# Nanobody mutations at the interface with a Streptomyces carrier domain-containing protein

The target was a carrier domain-containing protein from Streptomyces.

Target sequence: MSSSAARGSGSDVDRIVTGHWRDTLQLDDDYEDYTFYELGGTSLTAAQLVLTLGRELGCRISVQAVADNPTLRQFRAHVLSIAAQAGA

Starting nanobody, numbered sequentially along the chain: QVQLQESGGGLVQAGGSLRLSCAVSGSSVSTLIMDWYRQAPGKQRELVASLFLGGGTRYADSVKGRFTITRDNAKNTVYLQMNSLKPEDTAVYYCHALNVLRVPPGVSREYWGQGTQVTVSS

A model of the two together, with the target as the first chain:
Amino acid sequence: MSSSAARGSGSDVDRIVTGHWRDTLQLDDDYEDYTFYELGGTSLTAAQLVLTLGRELGCRISVQAVADNPTLRQFRAHVLSIAAQAGA
Amino acid sequence: QVQLQESGGGLVQAGGSLRLSCAVSGSSVSTLIMDWYRQAPGKQRELVASLFLGGGTRYADSVKGRFTITRDNAKNTVYLQMNSLKPEDTAVYYCHALNVLRVPPGVSREYWGQGTQVTVSS
């Protein structure tokens, strides 16, 4: 598959996003319905999260993605969409 | 262990105000998501207000604009200022805390106070 180095499978993307979200916020669970900022996130940690994810997933993710998709459920779906477009 | 102690409940006329307090011991209030719930007779307990780790708040539609949740970190206390009270606000009000952060095994993450009665007469 050409250009596949820039994308992972849907289940891999979900796992990677969830893992970095939880690690960034130091969470013991997903808490999918709370926002990043409600869970103690800041602009700095949001920037660290999207930078880490962009490097690992091989796609550009702006810090605005966290502001526009502030829960894990929303953010994970958005990142999956970005990663799928990058792999297409 | 985290303990929560509510105070400030009582009897008040419709249109009046009350301020509930929740004193927290055993942890810093700033590391917990703090909530107020209420339970009226014959009803399920309902979320009234939340104060999140970043300082943001959420309110039930039935209290929005009338109730305000705040925190005083120096006193390790959360408050619920209740204005323009209505008879339908009559309930036992409970302070609630949630620790979303990683903790050692066996440490509880969820804590409830004993409740304080608020009665609003018309």
């Amino acid at each position: 598959m050409s250009s596949s180095a820039a994308r992972g499978s849907g289940s891999d993307v979900d796992r990677i996003v969830t893992g970095h979200w939880r690690d960034t916020l130091q969470l013991d669970d997903d808490y999918e319905d709370y926002t990043f900022y409600e869970l103690g996130g800041t602009s700095l940690t949001a920037a660290q999260l999207v930078l880490t994810l962009g490097r690992e997933l091989g796609c550009r993710i702006s810090v605005q993605a966290v502001a526009d998709n502030p829960t894990l459920r929303q953010f994970r779906a958005h990142v999956l969409s970005i990663a799928a477009q990058a792999g297409a | 262990q985290v303990q929560l102690q509510e105070s400030g409940g009582g009897l008040v006329q419709a249109g009046g105000s009350l301020r509930l307090s929740c004193a927290v011991s055993g942890s810093s209030v700033s590391t917990l998501i703090m909530d107020w719930y209420r339970q009226a007779p014959g009803k399920q307990r309902e979320l009234v207000a939340s104060l999140f780790l970043g300082g943001g708040t959420r309110y039930a539609d039935s209290v929005k604009g009338r109730f305000t949740i705040t925190r005083d970190n120096a006193k390790n206390t959360v408050y619920l200022q209740m204005n323009s009270l209505k008879p339908e606000d009559t309930a036992v009000y409970y302070c609630h805390a949630l620790n979303v952060l990683r903790v050692p095994p066996g440490v509880s993450r969820e804590y409830w106070g004993q409740g304080t009665q608020v009665t609003v007469s018309s």

All structures and binding changes were computed rather than measured, and reflect how a structure prediction model judged each variant's interface.

## CDR2 and CDR3 contacts around target Glu38 and Gln26

Mutating binder Gly56 to Tyr in CDR2 and Leu101 to Arg in CDR3 was predicted to make a tighter binder than the starting design. Tyr56 lay against target Tyr37 and Glu38, where glycine had made no lasting contact. Arg101 kept leucine's contact with target Gln26 and added hydrogen bonds to the backbone of target Leu25 and Leu39, while binder Arg58 gained one to the backbone of target Asp33. Either mutation could have supplied the benefit, and both were carried forward in the new parent.

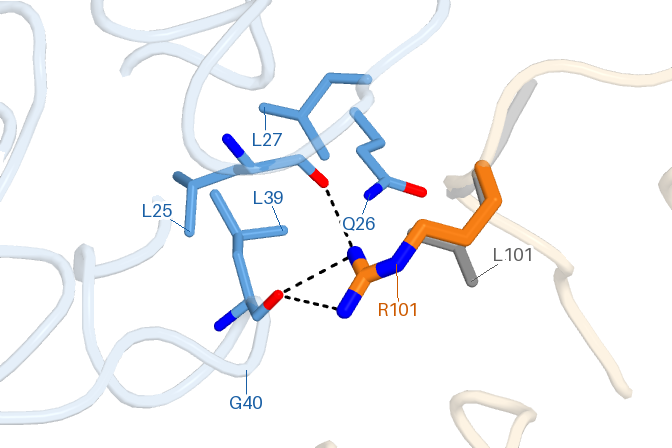
Leu101 to Arg, with the old side chain in gray, the new one in orange, and target residues including Leu25, Gln26 and Leu39 in blue. The close-ups each come from a single predicted structure, whose polar contacts are dashed; a bond that most other predictions lack is treated as absent in the text.

For the Phe52 to Tyr variant in CDR2, the predicted strength of binding fell, and phenylalanine was kept. Both rings rested on target Tyr34 and Glu38, but binder Arg58 lost its hydrogen bond to target Asp33. The added hydroxyl may have been poorly accommodated at a site suited to a nonpolar group.

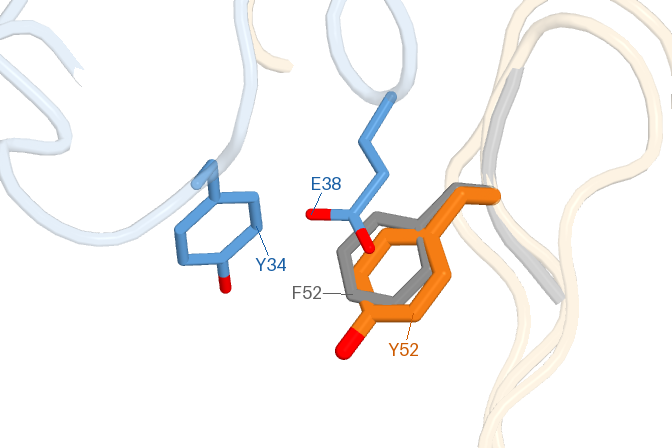
Phe52 to Tyr beside target Tyr34 and Glu38.

With Leu53 to Thr in CDR2 and Arg109 to Leu in CDR3, the nanobody ranked far below the parent in predicted binding. Leu53 had touched target Leu39 and Gly40 and shared a backbone hydrogen bond with target Glu38, and Arg109 had formed a salt bridge with target Asp28. The variant could not be placed reliably on the target, and the loss could not be assigned to either mutation. Both were dropped.

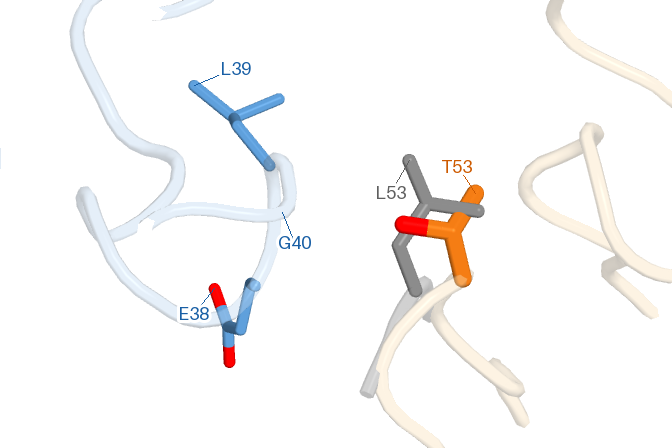
Leu53 to Thr with target Glu38, Leu39 and Gly40.

Arg101 to Lys left the modelled binding neither tighter nor looser, and the parent was retained. Lysine reproduced the hydrogen bonds to the backbone of target Leu25 and Leu39 and the contact with target Gln26. A long side chain ending in a positively charged donor appeared sufficient to reach these carbonyls.

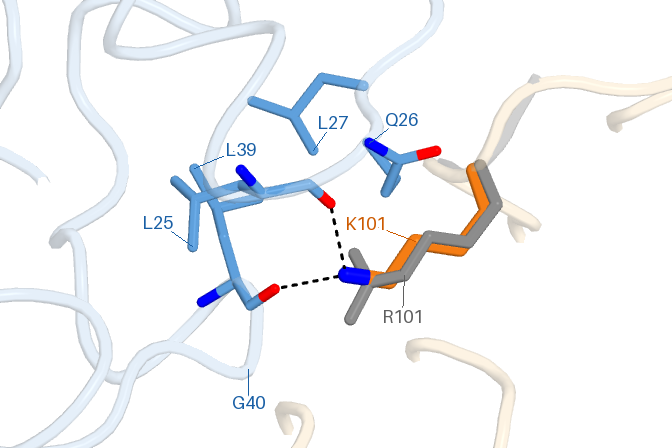
Arg101 to Lys among target Leu25, Gln26 and Leu39.

## CDR3 along the loop around target Asp28

For the Arg109 to Asn variant, the computed strength of binding persisted, and the parent stayed unchanged. A hydrogen bond replaced the salt bridge to target Asp28, and binder Leu98 settled against target Tyr31. In this background, a positive charge at position 109 seemed dispensable.

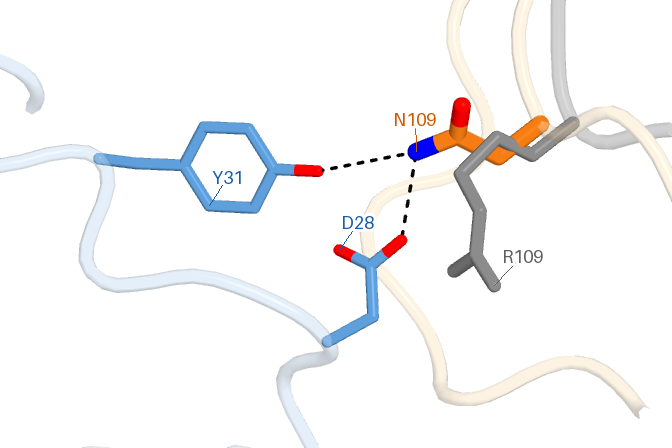
Arg109 to Asn near target Asp28 and Tyr31.

With Arg101 to Leu and Arg102 to Trp, the nanobody was predicted to bind far less well than the parent, and the pair was discarded. No dependable binding geometry emerged. Besides removing the donor group at position 101, the mutations took away the charge with which Arg102 had paired with target Asp23. Losing positive charge opposite an acidic surface was a plausible cause, although the individual effects were unresolved.

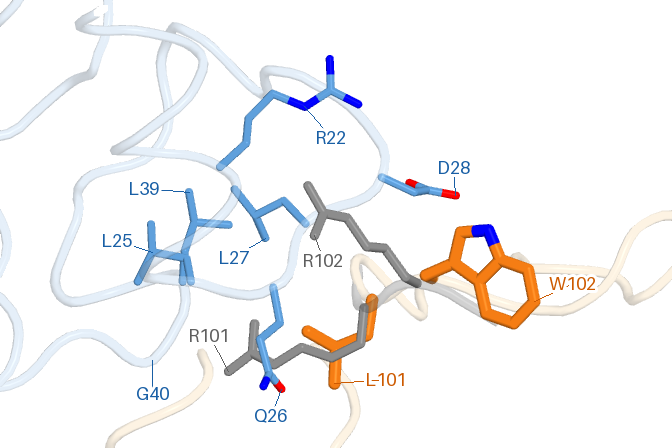
Arg101 to Leu and Arg102 to Trp with target Arg22, Leu25 through Asp28, and Leu39.

Val103 to Arg was expected to make the nanobody a tighter binder, and this variant became the parent. Valine had had no stable partner, whereas arginine formed a salt bridge with target Asp28. Binder Arg109 gave up its close packing on Asp28 but kept that salt bridge and gained another to target Asp29. The extra positive charge probably complemented these adjacent carboxylates.

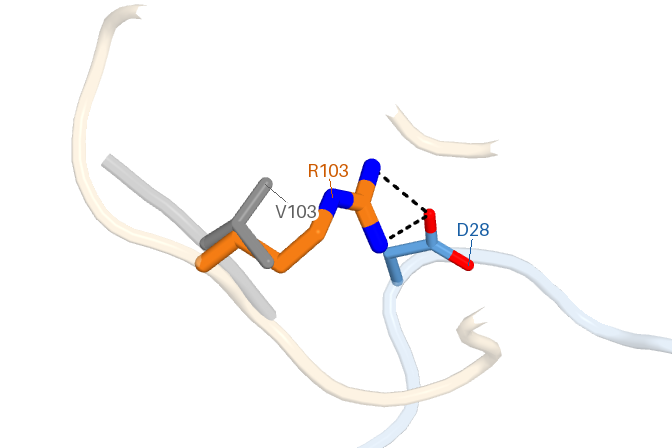
Val103 to Arg beside target Asp28.

## Contacts around target Leu39, Tyr31 and Asp23

For the Leu53 to Tyr variant, predicted affinity held steady, and leucine was retained. Tyrosine preserved the backbone hydrogen bond to target Glu38 and the contacts with target Leu39 and Gly40. It also leaned on Glu38, while binder Arg102 lost its contact with target Asp28. The site apparently had room for a ring but offered no net reward for one.

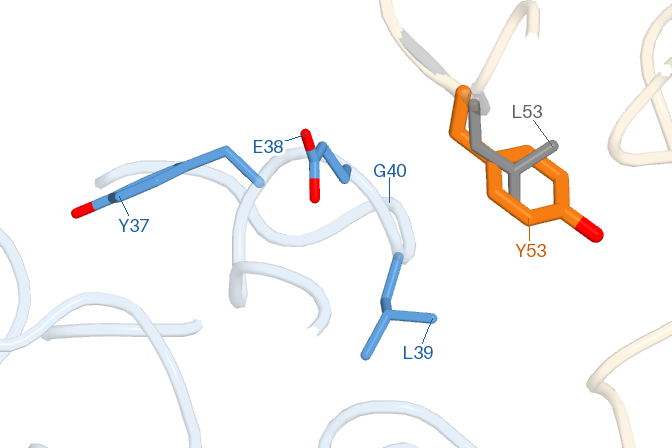
Leu53 to Tyr along target Tyr37 through Gly40.

With Arg58 to Ile in CDR2 and Arg102 to Tyr in CDR3, the nanobody fell far below the parent in computed binding, and neither mutation was kept. The arginines had formed salt bridges to target Glu38 and Asp23, respectively, which neutral side chains cannot replace. Both loops may have lost an anchor, but the modelled complex was too uncertain to reveal new contacts.

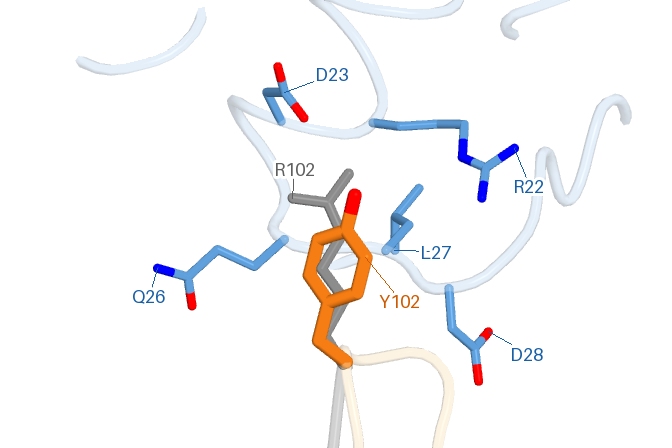
Arg102 to Tyr with target Arg22, Asp23 and Gln26 through Asp28.

Leu98 to Pro in CDR3 gave a much looser predicted binder and was rejected. Leucine had only grazed target Tyr31, and proline made no persistent contact. Elsewhere, binder Ile33 parted from target Tyr34, binder Val100 from target Leu39, and binder Arg109 from target Asp29. Proline restricts the backbone and lacks an amide hydrogen, so it may have distorted the base of CDR3 and displaced other residues.

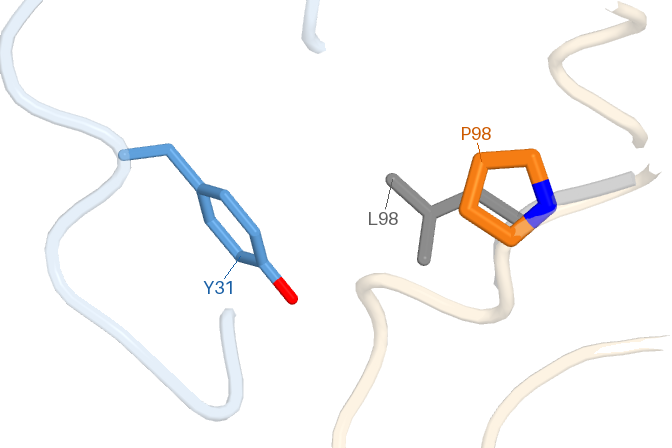
Leu98 to Pro near target Tyr31.

For the Val100 to Tyr variant in CDR3, modelled binding weakened, and valine stayed. Tyrosine retained the contacts with target Leu27, Tyr31 and Leu39 and the backbone hydrogen bond with target Asp28, and added a bond to the Leu39 backbone. Binder Leu98 gained contact with target Tyr31, but binder Leu53 and Arg102 lost theirs with target Leu39 and Asp28, respectively. The larger ring probably crowded this hydrophobic patch.

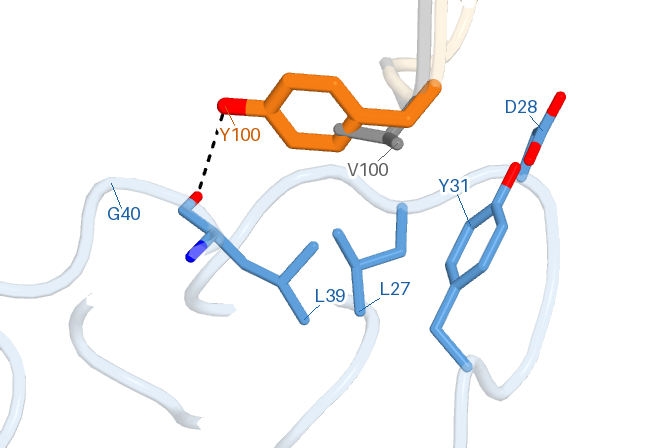
Val100 to Tyr among target Leu27, Asp28, Tyr31 and Leu39.

With Arg109 to Lys, the nanobody ranked alongside the parent in predicted affinity and did not replace it. Lysine kept the salt bridge to target Asp28 and a hydrogen bond to target Tyr31, but lacked arginine's bridge to target Asp29 and its packing against Tyr31. Those additional contacts seemed to contribute little.

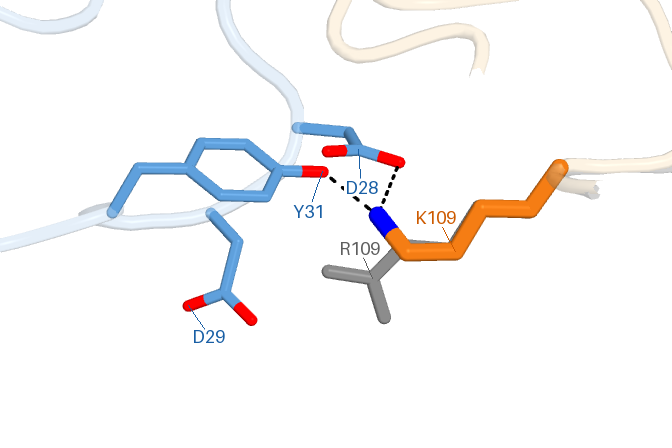
Arg109 to Lys with target Asp28, Asp29 and Tyr31.

Arg102 to Ser was predicted to loosen binding and was not adopted. Serine maintained the hydrogen bonds to the backbone of target Gln26 and Leu27, but lost the salt bridge to target Asp23 and the packing along target Gln26 through Asp28. Arginine's reach and charge therefore appeared to outweigh any repulsion from nearby target Arg22.

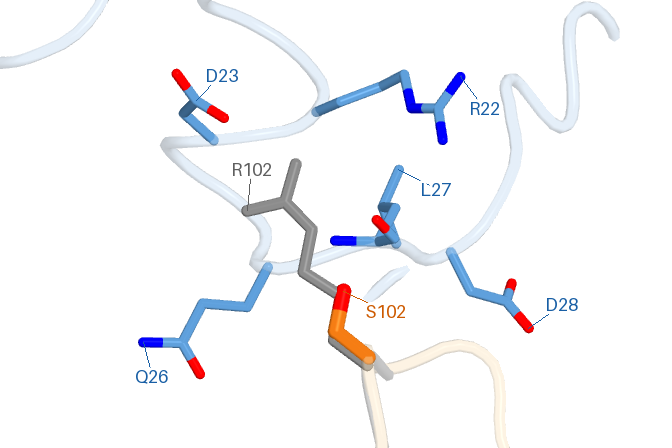
Arg102 to Ser opposite target Arg22, Asp23 and Gln26 through Asp28.

## The surface from target Tyr34 and Glu38 to Leu27 and Asp28

For the Phe52 to Asp variant, the computed strength of binding dropped sharply, and the parent was kept. Aspartate lost the contact with target Tyr34 and brought a negative charge up against target Glu38. Binder Leu53 also separated from target Gly40, and binder Arg58 lost its bond to target Asp33. Charge repulsion and reduced nonpolar contact probably acted together.

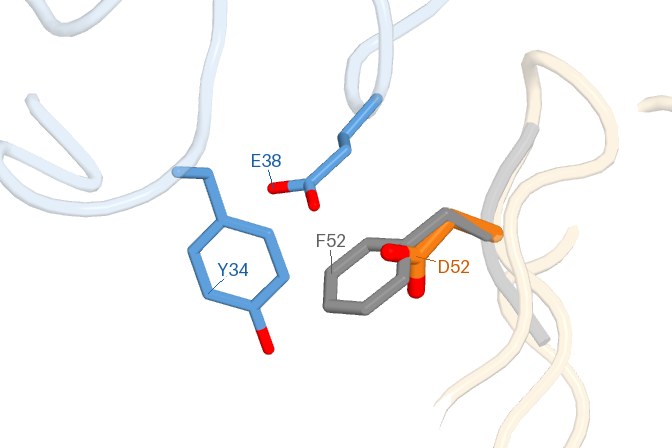
Phe52 to Asp beside target Tyr34 and Glu38.

With Phe52 to Met, the nanobody was level with the parent in expected binding, and phenylalanine remained. Methionine covered target Tyr34 and Glu38 as the ring had done. Together with the tyrosine and aspartate results, this suggested that the position needed nonpolar bulk, whether aromatic or not.

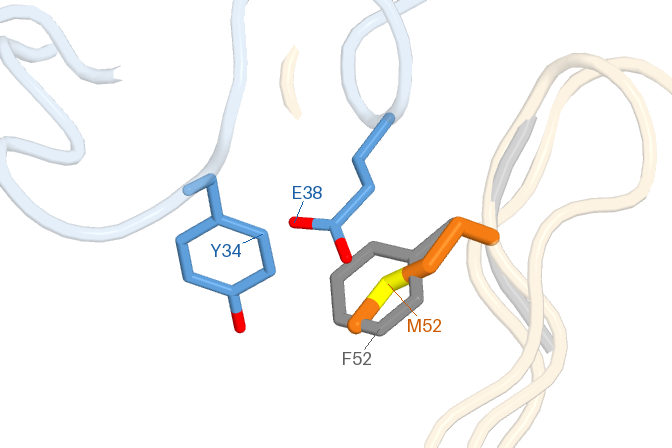
Phe52 to Met beside target Tyr34 and Glu38.

Val100 to Lys made a far looser binder in the prediction and was discarded. The contacts alone did not explain this: lysine kept those of valine and added hydrogen bonds to the backbone of target Leu25 and Leu39, while binder Arg101 gained one to target Gln26. One possibility was the cost of stripping water from a charged group among target Leu27, Tyr31 and Leu39.

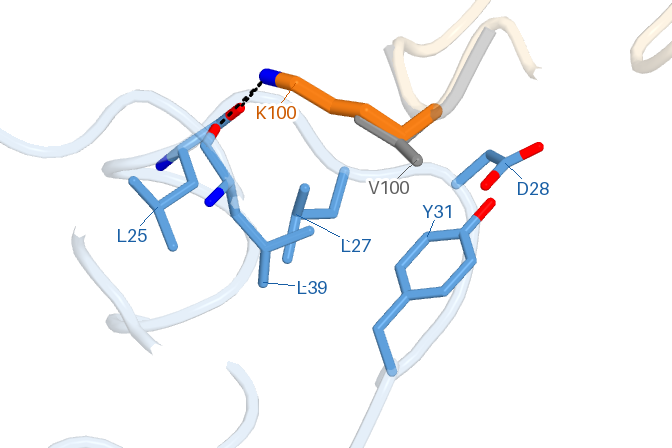
Val100 to Lys among target Leu25, Leu27, Tyr31 and Leu39.

For the Leu53 to Met variant, predicted binding strength was essentially unchanged, and the parent stood. Methionine made the same backbone hydrogen bond with target Glu38 and the same contacts with target Leu39 and Gly40, consistent with a site that accepted several large, mostly nonpolar side chains.

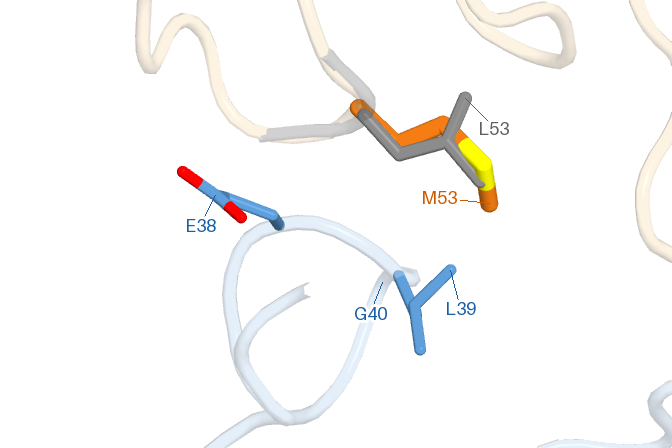
Leu53 to Met with target Glu38, Leu39 and Gly40.

With Arg103 to Lys, the nanobody roughly matched the parent in computed affinity, and arginine was kept. The salt bridge to target Asp28 survived, although binder Arg102 no longer rested on that residue. Positive charge seemed to matter more at position 103 than the shape of the group carrying it.

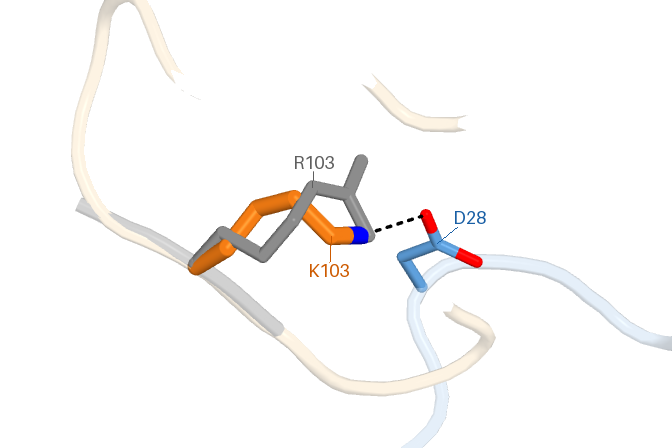
Arg103 to Lys beside target Asp28.

Tyr56 to Leu combined with Val100 to Ser was predicted to make a much looser binder, and the pair was rejected. Leu56 still contacted target Tyr37 and Glu38. Ser100 kept the backbone bond to target Asp28 and touched target Tyr31, as binder Leu98 now did, but lost target Leu27 and Leu39. Poorer hydrophobic packing at position 100 was a plausible cause, though a contribution from position 56 could not be excluded.

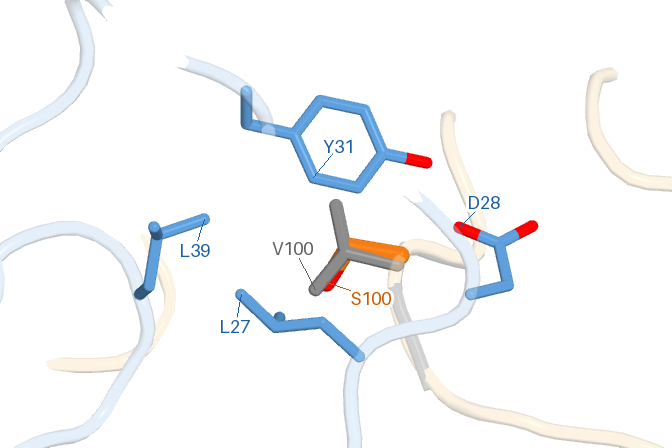
Val100 to Ser among target Leu27, Asp28, Tyr31 and Leu39.

## The whole interface

The best design carried Gly56 to Tyr, Leu101 to Arg and Val103 to Arg. It was predicted to bind far better than the starting nanobody, with a confidently modelled interface.

Final sequence: QVQLQESGGGLVQAGGSLRLSCAVSGSSVSTLIMDWYRQAPGKQRELVASLFLGGYTRYADSVKGRFTITRDNAKNTVYLQMNSLKPEDTAVYYCHALNVRRRPPGVSREYWGQGTQVTVSS

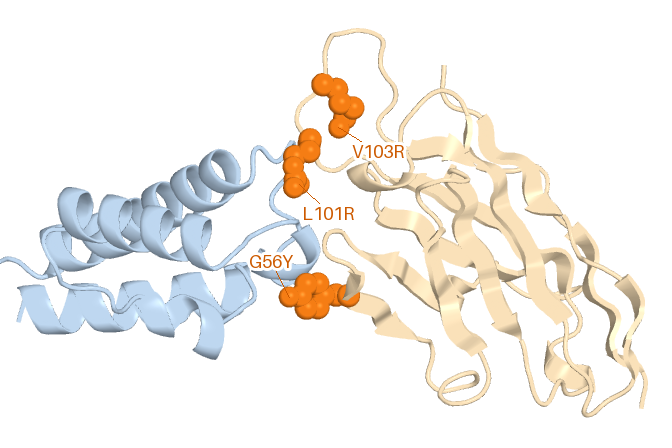
The final complex, with the target in pale blue, the binder in pale orange, and binder Tyr56, Arg101 and Arg103 as orange spheres.

The predictions favored nonpolar packing flanked by positive charge. Binder position 100 was best served by a compact hydrophobic valine against target Leu27, Tyr31 and Leu39, and position 52 by phenylalanine or methionine against target Tyr34 and Glu38. Position 53 accepted leucine, methionine or tyrosine. Tyr56, lying on target Tyr37 and Glu38, was favored jointly with a long basic residue at 101 that reached the target backbone.

Among the binder's salt bridges, the predictions favored arginine at 102 for target Asp23 and arginine or lysine at 103 for target Asp28. Arg58 paired with target Glu38 but was never mutated alone, and position 109 tolerated arginine, lysine or asparagine. They disfavored polar or acidic groups at 52, bulk or charge at 100, proline at 98 and replacement of Arg102. Added hydrogen bonds did not compensate for a side chain ill suited to the hydrophobic patch.